# Mutating a minibinder against an HD domain-containing protein

Our target was a bacterial HD domain-containing protein.

The target sequence: MYCNLIAKELKLDKDFIKKITLASPLHDVGKIGIPDNILLKPGKLTKEEFEIMKTHTLIGAKILDNSKQDLIKFAKEIALYHHEKYNGNGYPYNLKGEEIPLSARIVAIADVFDALTSKRPYKDPYPIPDTINIIKQEANQHFDPEITNIFLKNIKDIVEIRYLLA

The starting minibinder: QRSRARKEERMRLIKALIELIELEFDIVDSKGPDSEEAKKRLRKLQAKLERFEEDIERGRPTSEGLKEKLQEVLEVFEEVDEELQ

Folding the sequences together gives this model.
Amino acid sequence: MYCNLIAKELKLDKDFIKKITLASPLHDVGKIGIPDNILLKPGKLTKEEFEIMKTHTLIGAKILDNSKQDLIKFAKEIALYHHEKYNGNGYPYNLKGEEIPLSARIVAIADVFDALTSKRPYKDPYPIPDTINIIKQEANQHFDPEITNIFLKNIKDIVEIRYLLA
Amino acid sequence: QRSRARKEERMRLIKALIELIELEFDIVDSKGPDSEEAKKRLRKLQAKLERFEEDIERGRPTSEGLKEKLQEVLEVFEEVDEELQ
């Protein structure tokens, strides 16, 4: 739902908006391949455990590589690249700036907002103002600055989506 | 809390797989009347995963069962893609 709003406000074409809306929920499908003792661990992962966790991007891409359907290819792109950072310090390939597919740049900010604001079994959600501040600080670093600007400009609608999902 | 966390994560993943099947079905359906056998396969697969979803809701299946379902999804998708070439 966040990706749909961001894509609409970026004035992307209807085919792109449809694809990102339908495909973005699949970005973490590769977690099926992560051992339960890492995936479900309460608290912080060790450095070694995090290296294993990062492979969900590669596993997800492999899972989604088995179809020639355009929508599944779109989902593969998101799964593979949604942890790349605009500054080049992400994973798995350290892609920088617009080397990162637009789809993945949109999902990256939506994924972080969702992760910070959602209650998890071992973590309380961040307050919305703290989450907004984190996202502002990560403009041009973690996130595409244009997409960050659109996200923040529409924060009122994004917060409404968050409460509907709660 | 670990049991609840395991259930919630598995439910999220199985729901993502069901959405993936629904997406593939819509794509195949849009290809016209030559897609009827492919649609039948996808509906059968969807029914299997919905039954598996019910089992997860009840706290029954292991992570091994979920990985097996994923492999079946990928195999069916590959077969469907080949039929529609």

Every structure and binding outcome that follows was computed by a model, and none was measured.

## Step 1: D81N

The D81N variant showed essentially unchanged predicted binding. On the binder's third helix, D81 had hydrogen-bonded to the target's S67 and Q69. Asparagine removed the charge but kept a similar shape and the ability to hydrogen-bond. The variant could not be placed reliably, so we could not tell whether those bonds survived. The starting design remained our best so far, the incumbent.

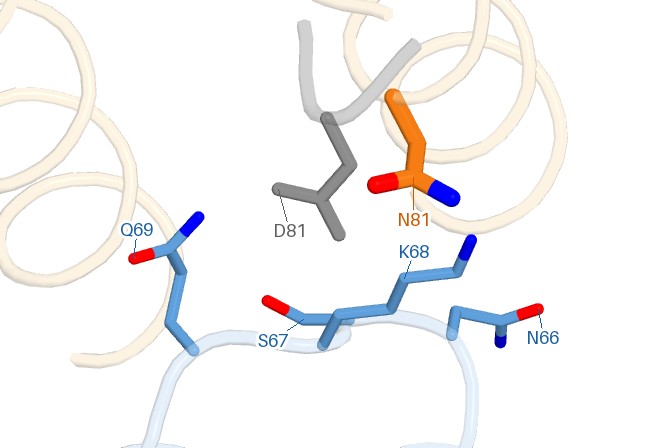
D81N, with the old side chain in gray, the new one in orange, and target residues N66, S67, K68 and Q69 in blue. Here and below, any dashes link polar atoms that lie close in one sampled model; the text counts only contacts that most of the models share.

## Step 2: L17K

Given L17K, predicted binding dropped. L17, on the binder's first helix, had rested against the target's I32, and the lysine variant found no convincing pose. Putting a charge beside that hydrophobic side chain was a plausible cause, and leucine stayed.

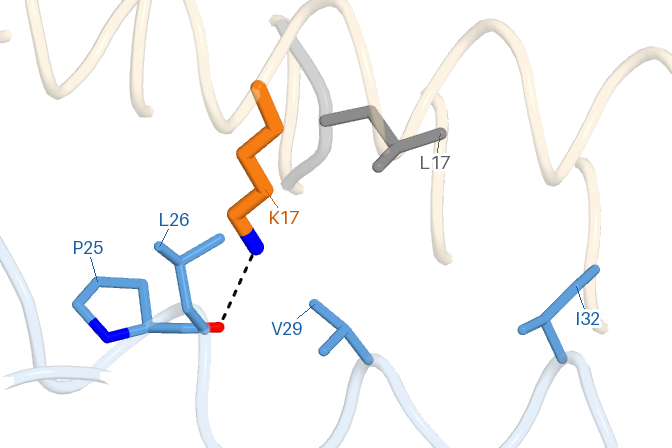
L17K, shown with target residues P25, L26, V29 and I32.

## Step 3: F77E

Carrying F77E, the binder was predicted to bind less readily. F77, on its third helix, had made no consistent contact with the target, and the variant's placement was uncertain, so the contacts did not explain the loss. Perhaps the aromatic ring had supported the binder's own packing. We kept phenylalanine.

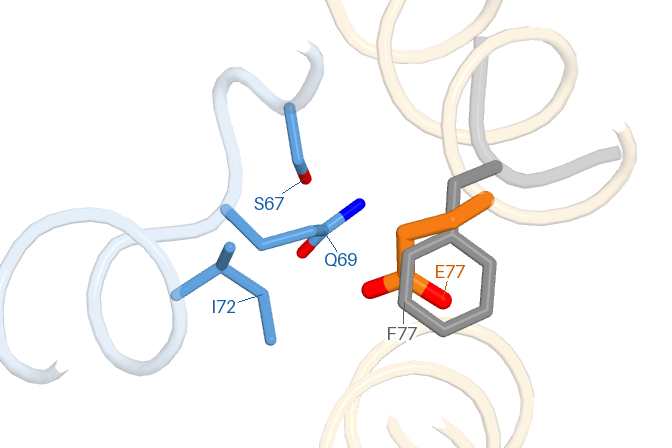
F77E, with the variant laid onto the earlier design's pose beside target residues S67, Q69 and I72.

## Step 4: E8D

Once E8D was made, the modelled interaction stayed much as in the incumbent. E8, on the binder's first helix, had only grazed the target's P121. Aspartate kept the charge on a shorter side chain, and although no dependable pose emerged, there had probably been little to lose. The mutation was set aside.

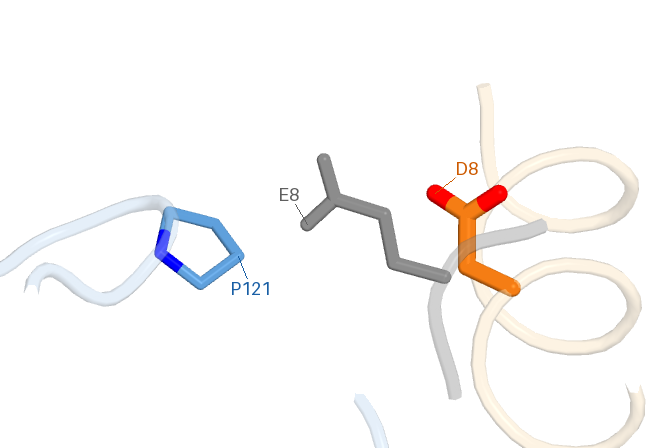
E8D, shown with the target's P121.

## Step 5: Q85N

Our next mutation, Q85N, seemed not to matter for predicted binding. Q85 sat in the loop at the very end of the binder, with no lasting hold on the target. The variant's pose was unresolved, but shortening an amide side chain at a free end would be expected to do little. The incumbent stood.

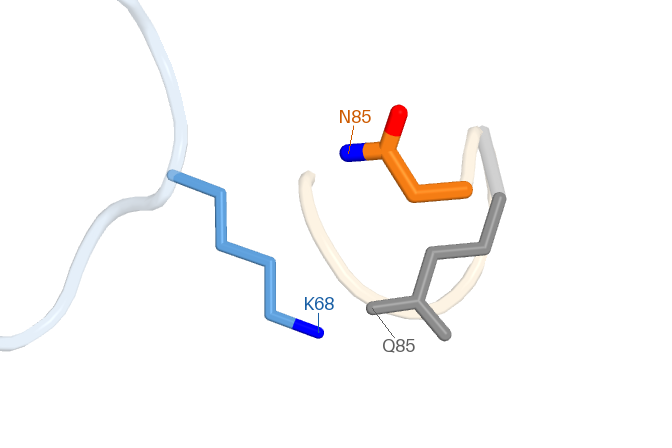
Q85N, with the variant superimposed on the earlier design's pose and the target's K68 drawn.

## Step 6: E8R

The E8R variant showed about the same predicted binding as the incumbent. This reversed the charge at binder position 8, on the fringe of the target's P121, and again the complex could not be modelled with confidence. Neither a shorter acid nor a long base had made a difference, which suggested an undemanding position. Glutamate stayed.

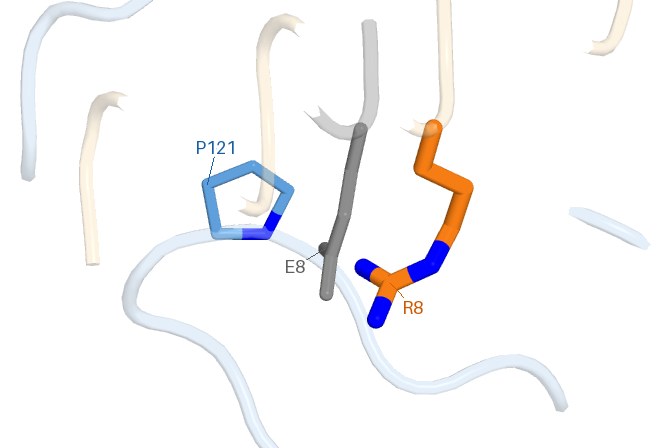
E8R, shown with the target's P121.

## Step 7: E24W+I27Q

With E24W+I27Q, predicted binding stayed level. Both sites lay on the binder's first helix, where E24 had brushed the target's Q69 and I72, and I27 had leaned on Q69. One site gained a large aromatic ring while the other became polar. Without a trustworthy pose or separate variants, we could not distinguish two neutral mutations from two that cancelled. Neither was kept.

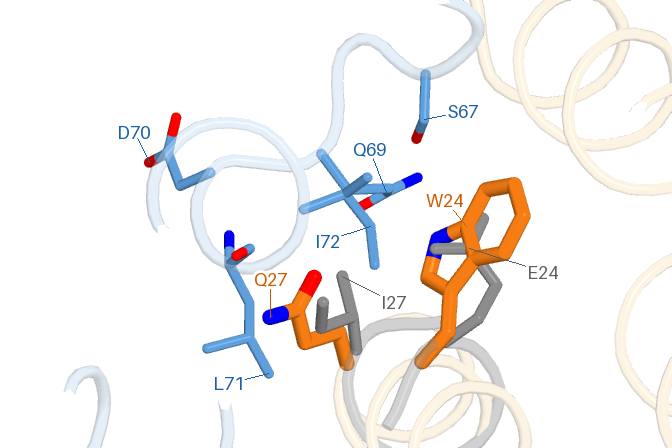
E24W+I27Q, with the variant laid onto the earlier design's pose beside target residues S67, Q69, D70, L71 and I72.

## Step 8: L13Q+E78R

Bearing L13Q+E78R, the binder was predicted to bind more readily. On its first helix, L13 had packed against the target's K31 and I32. Glutamine kept the I32 contact and formed a hydrogen bond to the backbone of K31. On the third helix, E78 had lightly touched the target's N66, whereas R78 found no regular partner.

Elsewhere, the binder's E24 gained a hydrogen bond to the target's S67, and its L74 settled against the target's N66. A backbone hydrogen bond has a preferred direction, so Q13 may have helped position the helix. But the mutations came together, and neither could take the credit alone. Both went into the new incumbent.

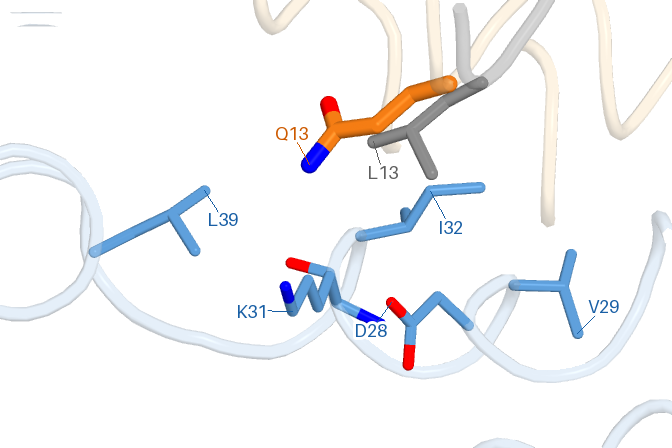
L13Q, shown with target residues D28, V29, K31, I32 and L39.

## Step 9: A16T

Once A16T was added, the predicted interaction was strengthened. The small alanine on the binder's first helix had scarcely reached the target's L26 and V29, whereas threonine packed against both. We tend to think of threonine as polar, but its branched side chain also carries a methyl group, and the added bulk probably filled space beside these hydrophobic residues. A16T was carried forward.

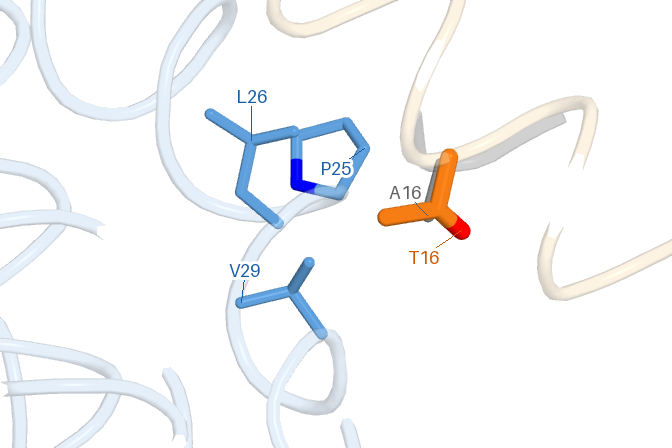
A16T, shown with target residues P25, L26 and V29.

## Step 10: E19Y

E19Y seemed to help predicted binding, and by a large margin. One turn further along the binder's first helix, glutamate had made only glancing contact with the target's P25 and L26. Tyrosine lay against both and hydrogen-bonded to the backbone of the target's L22.

Why might that have mattered so much? A charged carboxylate had little to offer proline and leucine. The ring presumably gave them a broad nonpolar surface, while the hydroxyl could satisfy a backbone group beside the patch. E19Y joined the incumbent.

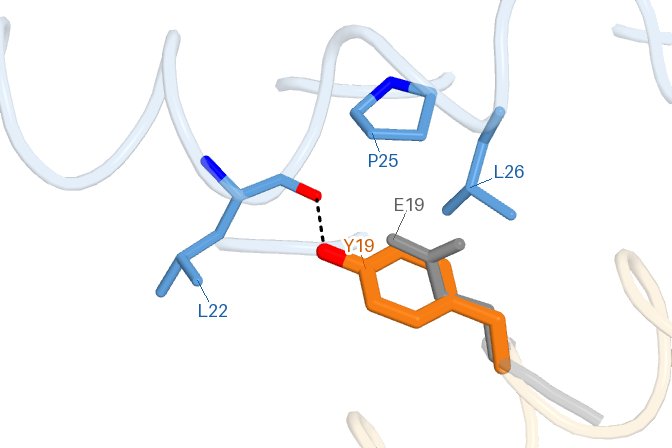
E19Y, shown with target residues L22, P25 and L26.

## Step 11: R6Q

The R6Q variant showed no real change in predicted binding. Early in the binder's first helix, R6 had formed a salt bridge with the target's D36 and packed against its L40. Glutamine kept only the packing. Meanwhile, the binder's Q1 came to rest on the target's Y122, and its D81 gained a hydrogen bond to the backbone of the target's K68. Either the salt bridge was worth little or these contacts made up for it. We kept arginine.

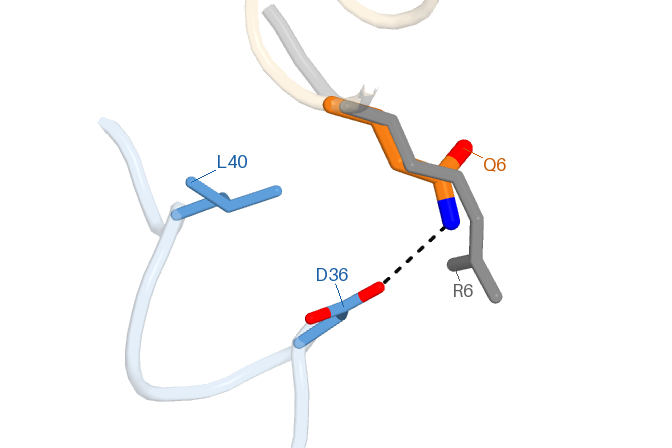
R6Q, shown with target residues D36 and L40.

## Step 12: E79A

With E79A in place, the binder was predicted to bind as before. Neither glutamate nor alanine at this position on its third helix held any steady contact with the target. Both residues suit a helix, so the swap probably disturbed little. It was not carried forward.

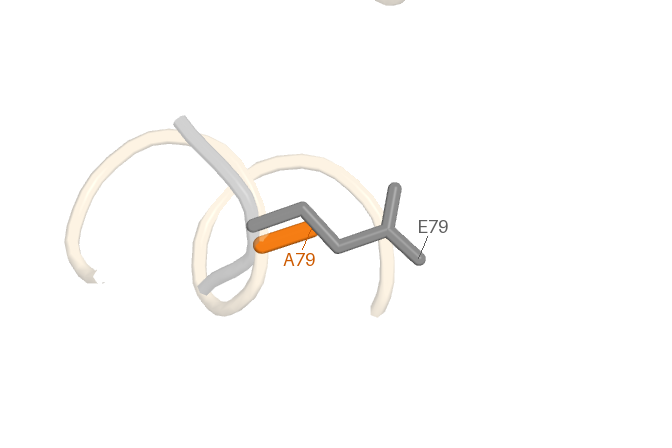
E79A, with no target residue near enough to be drawn.

## Step 13: E9M

After E9M was made, the computed interaction was preserved at about the incumbent's level. E9, on the binder's first helix, had packed against the target's L39 and L40, and methionine did the same. The binder's L23 also picked up contact with the target's L22, to no evident benefit. The nonpolar stem of glutamate may already have supplied the packing that position 9 needed, and E9 stayed.

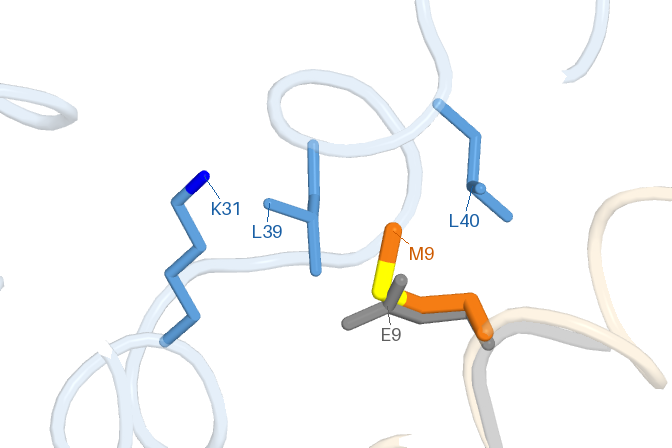
E9M, shown with target residues K31, L39 and L40.

## Step 14: E8R+F77H

The pair E8R+F77H seemed to hurt predicted binding severely. Binder position 8 had no persistent target contact before or after. The binder's F77, however, was by now packed against the target's N66 and S67. Histidine lost those contacts, and the binder adopted a different pose.

Suspicion fell on the smaller, more polar ring, since F77E had also hurt and E8R alone had been neutral. Those earlier steps used the starting design, though, so they could not settle the blame here. Both mutations were dropped.

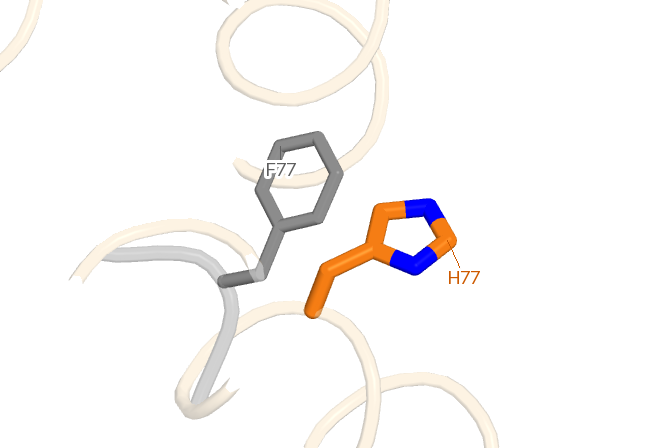
F77H, with the earlier binder laid onto the variant's pose and no target residue near enough to be drawn.

## Step 15: R6Q+E9I

The R6Q+E9I variant showed roughly unchanged predicted binding. On the binder's first helix, Q6 replaced the salt bridge to the target's D36 with a hydrogen bond and stayed against L40. The binder's I9 covered the target's L39 and L40, as glutamate had. Together with the earlier steps at these sites, this suggested that several side chains could do the same packing job. The incumbent was retained.

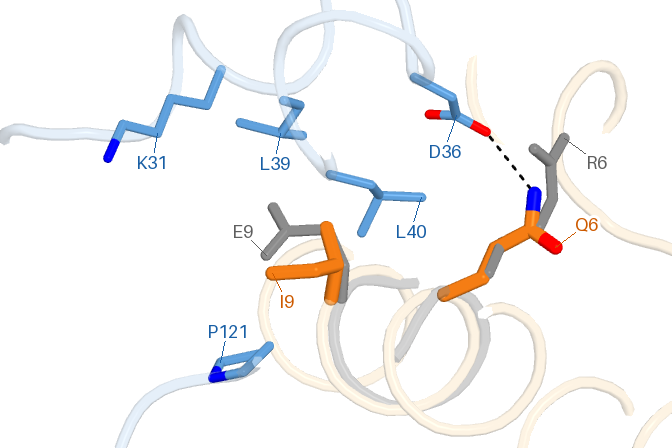
R6Q+E9I, shown with target residues K31, D36, L39, L40 and P121.

## The design and its lessons

The best design overall was the incumbent from step 10, carrying L13Q+A16T+E19Y+E78R. Its predicted binding was far better than that of the start, and its interface was modelled with confidence.

Its sequence: QRSRARKEERMRQIKTLIYLIELEFDIVDSKGPDSEEAKKRLRKLQAKLERFEEDIERGRPTSEGLKEKLQEVLEVFREVDEELQ

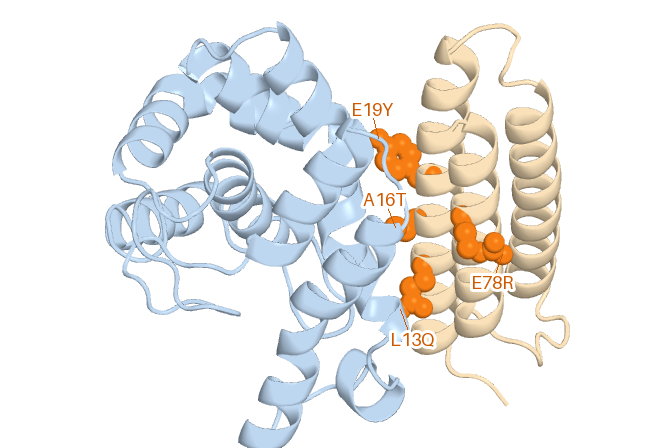
The whole final complex, with the target in pale blue, the binder in pale orange and the side chains that differ from the start as orange spheres.

So what did this target want? The predictions favored a first helix that covered its hydrophobic surface and also hydrogen-bonded to its backbone. The clearest gains came from tyrosine at binder position 19, meeting the target's L22, P25 and L26, and threonine at 16, against the target's V29. Glutamine at 13, bonded to the target's K31 backbone, was favored in company with R78.

Around these sat the binder's hydrophobic L17, L20, L23 and I27, which together covered the target's L26, I32, L64, Q69, L71 and I72, while its E24 hydrogen-bonded to the target's S67. From the third helix, L70, L74 and F77 lay along the target's I32, I63, N66 and S67. Of the binder's leucines here, only L17 was tested by mutation.

Binder positions 6 and 9, by the target's D36, L39 and L40, tolerated other side chains that kept the packing, and single mutations at 8, 79, 81 and 85 offered no gain. What the predictions advised against was putting a charge like lysine at 17, or trading the phenylalanine at 77 for a charged or, less certainly, a smaller polar side chain.